An aspartate on a helix sits in the middle of this binding site, where the backbone of a nanobody loop hydrogen-bonds to it and hydrophobic side chains gather around it. It belongs to the target, a MerR family transcriptional regulator from Alphaproteobacteria. All the structures and binding outcomes here come from computation, and none has been measured.

The target sequence, which may be one domain of the protein, is: MTEVTTVHVLVGISRLAEMTGSTARALRHYEDAGLVRPHRTAAGVRQFTPAQCDLVAMIVRLRRCDLPLDVIRSLLTETCSDAERQTRLQAVLNERAQDLERKLKLVTATLKEAA

The starting nanobody is: QVKLEESGGGLVQAGRSLRLSCAASEHISIFNVMGWFRQAPGKERESVAVIFQFVKYTSYADSVKGRFTISRDNAKKTLYLQMNSLKPEDTAVYYCAAILILDNSATSWGQGTQVTVSS

Structure prediction before any mutation:
């Protein structure tokens, strides 16, 4: 069913940036990096489908978890089942959480020494 | 691929309510946007309501805003559409859909359920 995009509410880049708490520059960067491919009007104006809006929102959230863009790209573009992708996402986030916990302990200890 | 099955359609008088349900054959992935679409005779299929996974937002067609409410229960693998204050113009076959956020062309559709609203 390739006709889904013709019946969807499409969202422009400025509105999507507001919806995701990001910037148009960041969203253009994600397109340039191959993470999302919005539709274009005849005038060249970007339009995002609902699926693409949620994809961008996921990317923004993962960037805020300090995941490198290369890691995000690998997660999203590798061919695998949805279940495998969800498992890989959980693993990546678990590793990130453990790394942040180690860094928090170091910062806390250093802060106590500086006091 | 997830299989979707709609239920809850029927013939109803204008001003009344219906609740549509869409059961999924397996757990709905976080990589799916869910929605309700409808197609009236001789018209193109149109979006009615969309519920997002990461954007905490629901989208409604202007013609149903304030009257219809979409919701999802991932544990029960079910998508709902509460349809209040029904009008004859709401007469259509209603489809639920699971749209893969990574590739819009990978959309799973239900078989559709008929809603007929008499004046």
């Amino acid at each position: 069913m390739t006709e889904v995009t013709t019946v969807h509410v499409l969202v422009g880049i400025s509105r999507l940036a507001e919806m995701t708490g990001s910037t148009a520059r960041a969203l253009r960067h994600y397109e340039d990096a191959g993470l999302v491919r919005p539709h274009r009007t005849a005038a060249g104006v970007r339009q995002f489908t609902p699926a693409q809006c949620d994809l961008v929102a996921m990317i923004v959230r993962l960037r805020r978890c300090d995941l490198p863009l290369d890691v995000i790209r690998s997660l999203l573009t590798e061919t695998c089942s949805d279940a495998e992708r969800q498992t890989r996402l959980q693993a990546v986030l678990n590793e990130r959480a453990q790394d942040l916990e180690r860094k928090l302990k170091l910062v806390t200890a250093t802060l106590k020494e500086a006091a | 691929q997830v299989k979707l099955e709609e239920s809850g359609g029927g013939l109803v008088q204008a001003g009344r309510s219906l609740r549509l349900s869409c059961a999924a054959s397996e757990h709905i992935s976080i990589f799916n946007v869910m929605g309700w679409f409808r197609q009236a005779p001789g018209k193109e299929r149109e979006s009615v309501a969309v519920i997002f996974q990461f954007v905490k937002y629901t989208s409604y067609a202007d013609s149903v805003k304030g009257r219809f409410t979409i919701s999802r229960d991932n544990a029960k693998k079910t998508l709902y559409l509460q349809m209040n204050s029904l009008k004859p113009e709401d007469t259509a076959v209603y489809y639920c859909a699971a749209i893969l956020i990574l590739d819009n062309s990978a959309t799973s559709w239900g078989q559709g359920t008929q809603v007929t609203v008499s004046s």

Residues are numbered sequentially along each chain, without an antibody scheme, which makes that aspartate target D54. The binder's CDR2 loop meets it through the backbone of Q53, F54 and V55. In CDR1, F31 lies against target M58, R85 and Q86, while in CDR3, I101 rests on target A51, D54, L55 and M58. Each step mutates the working design, meaning the best one so far.

What happens when F52V and F54L in CDR2 are combined with L102M in CDR3? The variant is predicted to bind far worse. Beforehand, binder F52 covers target P50 and D54, binder F54 covers target D54, A57 and M58, and binder L102 reaches target L76 and R85. Afterward, the nanobody cannot be placed with confidence. Losing two aromatic rings near the center is a plausible cause, but the three effects cannot be separated.

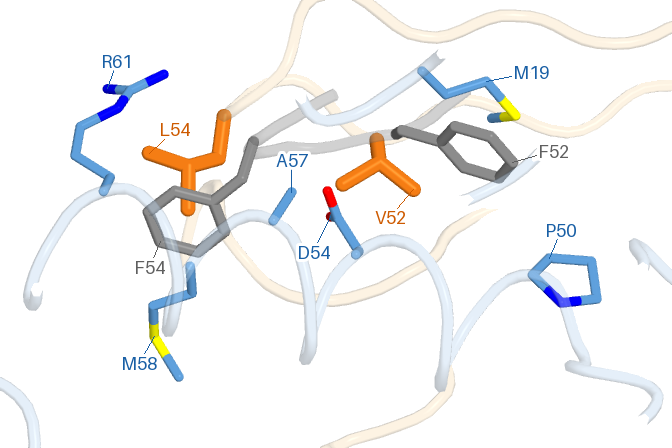
F54L and F52V, with the variant laid onto the earlier pose, showing old side chains in gray, new ones in orange and target residues, including P50, D54 and M58, in blue. Throughout, dashed lines are the polar contacts of just the one model drawn; the text follows the consensus of the predictions, so the two can differ.

How do S29M, F31Y and N104R fare together? They are predicted to weaken binding. In the working design, S29 touches target D82, F31 sits beside it on target M58, R85 and Q86, and N104 in CDR3 hydrogen-bonds to target T49. Every replacement is larger, so crowding is possible, though there is no reliable pose to check it against.

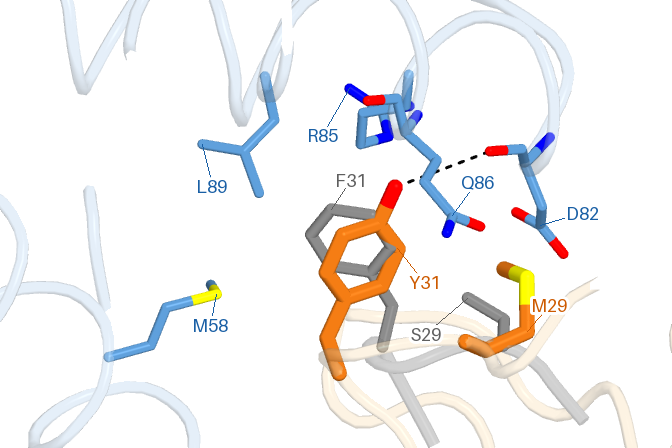
F31Y and S29M beside target M58, D82, R85, Q86 and L89.

What about N104Y alone? It ranks lower. The asparagine that bonds to target T49 gives way to a bulky ring, and the pose becomes uncertain. Tyrosine probably cannot put its hydrogen-bonding group where the amide sits.

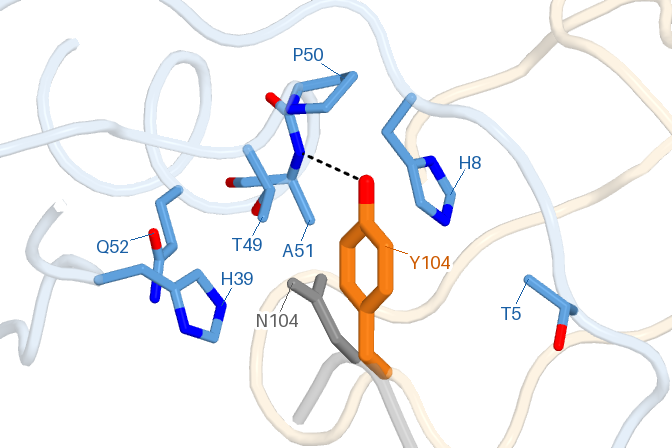
N104Y among target residues including H39, T49, A51 and Q52.

What comes of combining F52V, Y57D and I99E? The result is a large predicted loss. Binder F52 and Y57 had supplied CDR2 rings against target P50 and M19 respectively, while I99 in CDR3 only grazed target A51. The variant has no dependable pose, but trading hydrophobic surface for negative charge seems a poor match for those nonpolar partners.

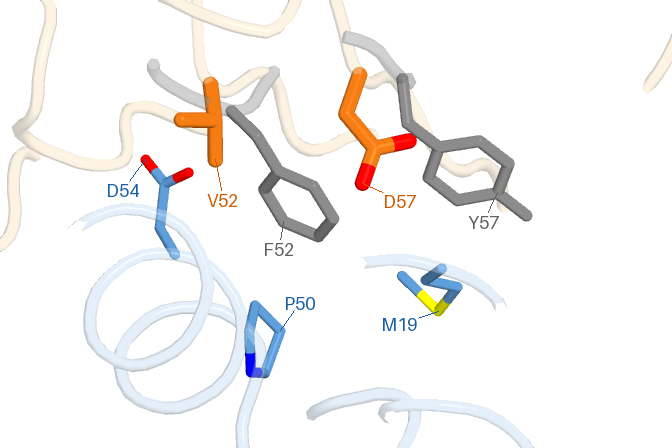
F52V and Y57D near target M19, P50 and D54, with the variant laid onto the earlier pose.

What does F54L do by itself? It makes a poorer predicted binder. Phenylalanine spreads over target D54, A57 and M58, whereas the leucine variant cannot be positioned reliably. Hydrophobicity alone is apparently not enough here. The loss is milder than in the opening step, which suggests that F52V, L102M or both added to the damage there.

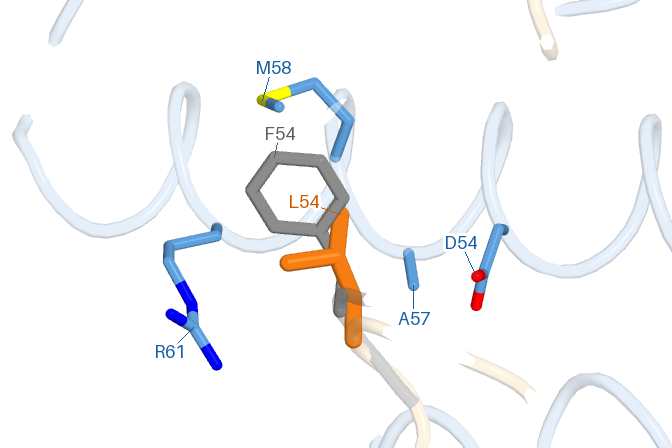
F54L with target D54, A57, M58 and R61.

Does I99H in CDR3 make a difference? Predicted binding stays about the same, and the starting nanobody remains the working design. Histidine brushes target A51 just as isoleucine does. Elsewhere, binder V33 picks up target A51 and binder W109 leaves target M1. A side chain so lightly engaged may have little to gain or lose from this swap.

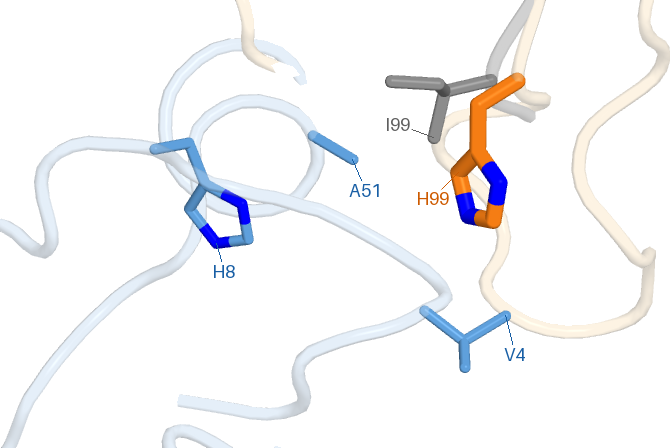
I99H near target V4, H8 and A51.

And I101T, two residues along? This mutation is predicted to weaken binding. Isoleucine fits against target A51, D54, L55 and M58, a mostly nonpolar patch, and with threonine no trustworthy pose emerges. Threonine keeps the branched shape but is smaller and carries a hydroxyl, so it probably covers less of the patch and costs more to bury.

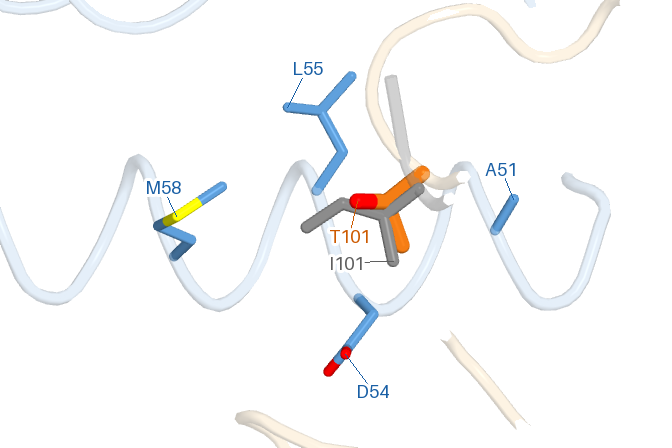
I101T with target A51, D54, L55 and M58.

What is the effect of F54W in CDR2? It brings a large predicted gain and becomes the working design. Tryptophan keeps the packing against target D54, A57 and M58, along with the backbone hydrogen bond to D54. It also lies against target R61, although the backbone bond to that residue is absent in this model. Farther off, binder F31 gains target D82 and binder N104 gains target A51.

The broader ring likely covers more of the helix, including the long side chain of the arginine. That reading fits the predicted order at this position: leucine, then phenylalanine, then tryptophan at the top.

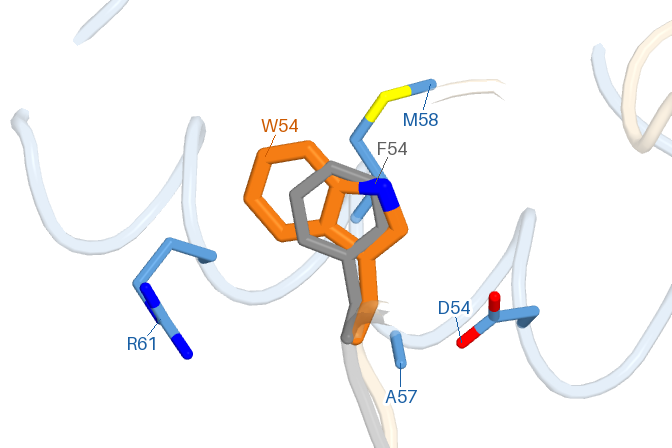
F54W against target D54, A57, M58 and R61.

With tryptophan in place, how do I30R, S59G and N104G perform? The variant ranks far lower. In CDR1, I30 had rested on target Q86, which arginine hardly reaches. In CDR2, the faint contact between S59 and target V9 disappears. In CDR3, N104 had lain against target T49 and A51, and glycine only skims A51. Contact thins in every loop, and the glycines may add flexibility, but no single mutation can take the blame.

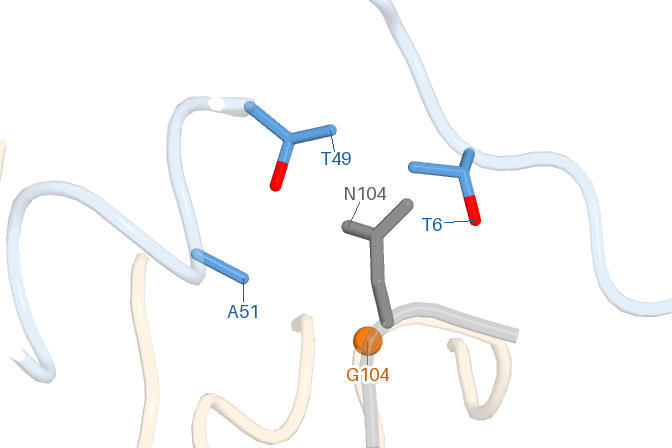
N104G near target T6, T49 and A51.

What if F31Q is paired with F52Y? The pair is predicted to bind far worse. Binder Q31 forms hydrogen bonds to target Q86 and the backbone of target D82, but of the ring's packing on target M58, D82, R85 and Q86, only R85 remains. Binder Y52 keeps the old contacts with target P50 and D54. The new hydrogen bonds may fail to repay the lost packing, though a cost from the tyrosine cannot be excluded.

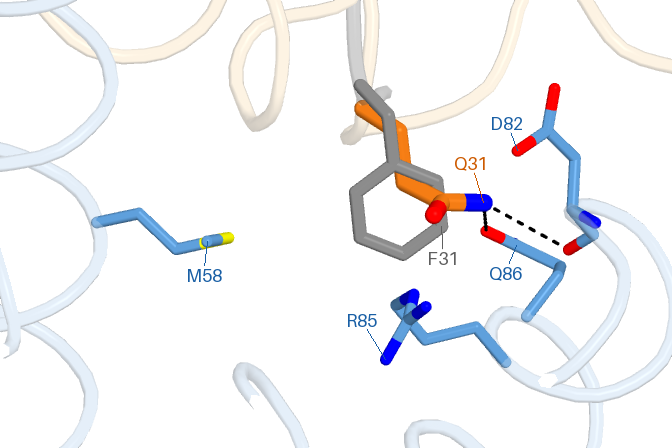
F31Q with target M58, D82, R85 and Q86.

Where do S59L, I101R and S108A lead? They produce a predicted loss. Binder L59 settles onto target V9, and binder position 108 has no lasting contact either way. Binder R101, however, gives up the patch that isoleucine filled and only grazes target A51, while its neighbor L102 moves from target L76 and R85 to L55. As with threonine, the likely lesson is that this patch suits a nonpolar side chain.

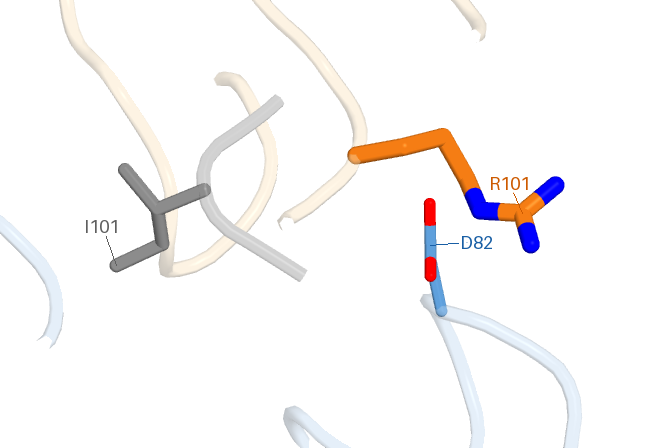
I101R and target D82, with the old binder laid onto the new pose.

How does the design respond to H27R, F31K and T107N? It becomes a far poorer predicted binder. In CDR1, position 27 trades packing on target A83 for a glancing contact with target Q86, and in CDR3, position 107 loses its slight touch on target E3. Binder K31 retains only target R85, putting two positive charges close together. The pose shifts, and binder I101 comes away from target M58. Repulsion and the missing ring offer a reasonable explanation, although F31K is not tested alone.

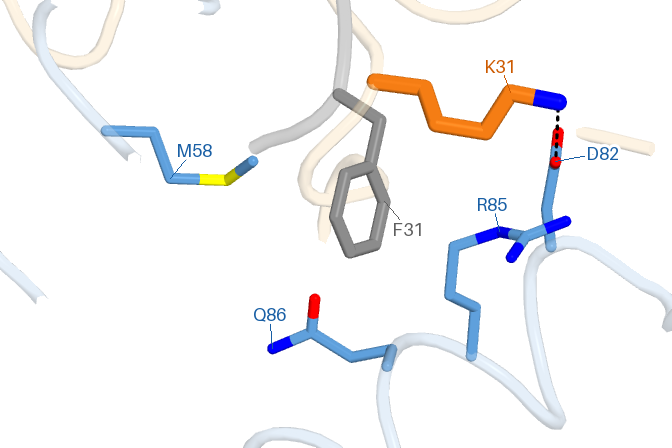
F31K with target M58, D82, R85 and Q86.

What follows from F52M, L100N and N104D? Together they are predicted to strengthen binding, and all three enter the working design. Binder M52 keeps target P50 and D54 and extends to target M19 and C53. In CDR3, N100 hydrogen-bonds to target D82, which leucine scarcely touched, while D104 loosens its contact with target T49.

The framework joins in as well: binder R45 and S47 form backbone-to-backbone hydrogen bonds with target V7, and binder E44 leans on it. Meanwhile, binder V55 loses its backbone bond to target D54. The flexible methionine, the new polar contact and the framework pairing could each contribute.

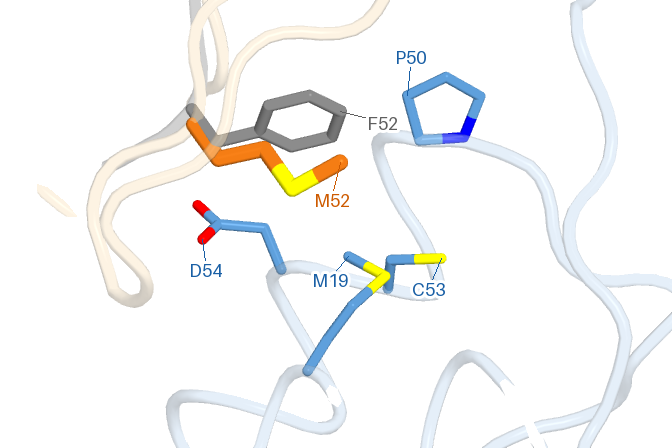
F52M among target M19, P50, C53 and D54.

What does W54D, an acid placed near target R61, do? It ranks lower. The binder's new aspartate forms a salt bridge with target R61 and a hydrogen bond to the backbone of target M58. Yet tryptophan in this working design lies against target D54, A57, M58, R61 and L89, and of that packing only A57 survives. Broad aromatic coverage appears to be worth more than the charge pair, and the target's own D54 may be an unwelcoming neighbor for another acid.

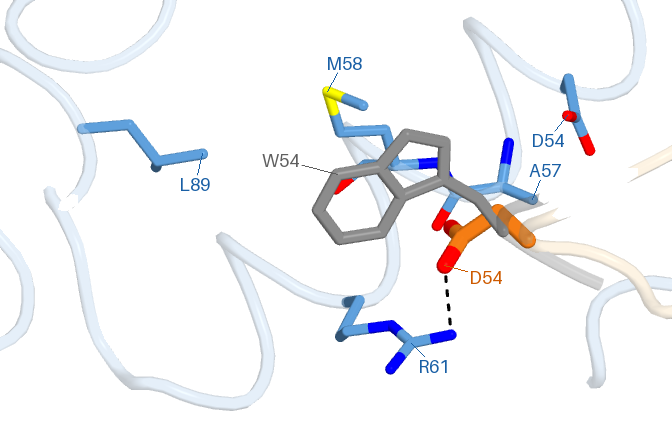
Binder W54D beside target D54, A57, M58, R61 and L89.

How about V55A in CDR2 with S105R in CDR3? The variant is predicted to bind better, and both mutations are carried forward. Binder A55 gives up valine's contact with target A57 but restores the backbone hydrogen bond to target D54. Binder R105 has no stable partner, though its neighbor D104 now hydrogen-bonds to target T49. Some contacts lapse, including binder F37 with target H8 and binder M52 with target C53. A smaller side chain may let CDR2 seat more closely, but either mutation could be responsible for the gain.

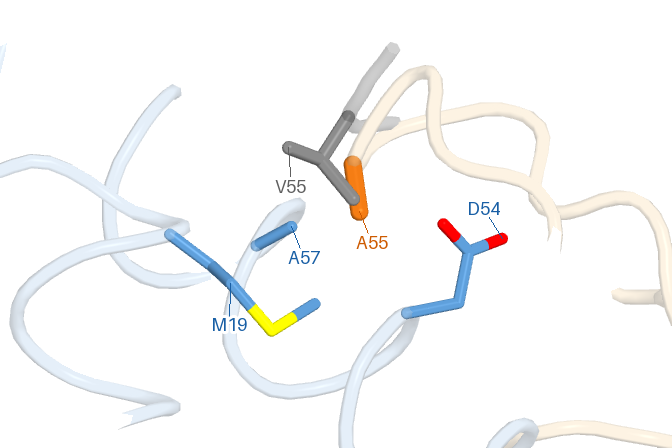
V55A near target M19, D54 and A57.

Does lengthening an acid with D104E matter? The ranking is essentially unchanged, so the working design keeps aspartate. Glutamate preserves the hydrogen bond and packing with target T49 and adds both with target Q52. Those extra contacts bring no predicted benefit, and the structure does not show why.

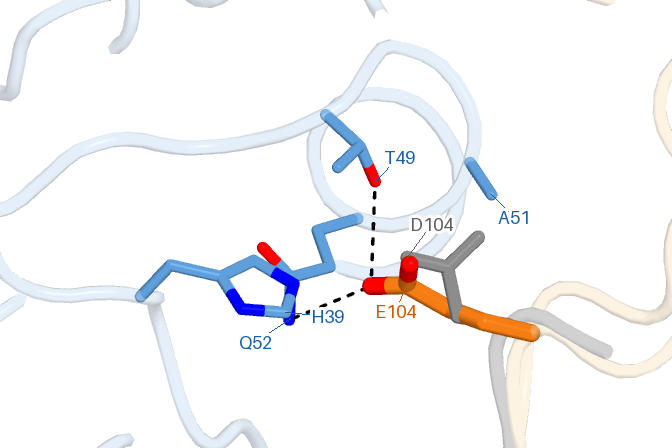
D104E with target H39, T49, A51 and Q52.

The best design overall carries F52M, F54W, V55A, L100N, N104D and S105R. It ranks far higher than the starting nanobody, and its interface is predicted with confidence.

Its sequence is: QVKLEESGGGLVQAGRSLRLSCAASEHISIFNVMGWFRQAPGKERESVAVIMQWAKYTSYADSVKGRFTISRDNAKKTLYLQMNSLKPEDTAVYYCAAINILDDRATSWGQGTQVTVSS

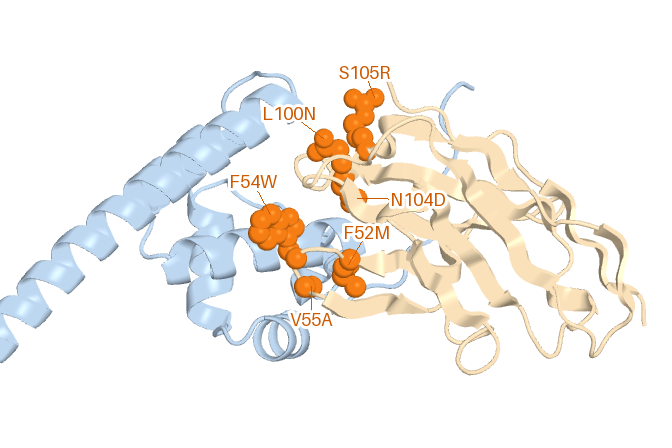
The whole final complex, with the target in pale blue, the binder in pale orange and the side chains that differ from the start as orange spheres.

For this target, the predictions favor a CDR2 whose backbone at positions 53 to 55 hydrogen-bonds to target D54, with a large aromatic at binder position 54 spanning target A57, M58 and R61. Tryptophan there is the only gain traced to a single mutation. They also favor a hydrophobic side chain such as isoleucine at binder position 101, against target A51, L55 and M58. At binder position 104, a polar group that can bond to target T49 fits, with aspartate and glutamate ranking alike.

Evidence from combined mutations is less direct. It supports binder F31 against target M58, R85 and Q86, binder M52 over target P50, a small residue at binder position 55 and asparagine at 100, with the framework backbone paired to target V7.

The predictions argue against leucine or aspartate at binder position 54, polar or charged residues at 101 and tyrosine at 104. More tentatively, they argue against replacing the phenylalanine at 31 or shrinking 52 to valine. Where a binder ring covers this target's helices, variants that trade it for hydrogen bonds or a salt bridge are predicted to bind worse.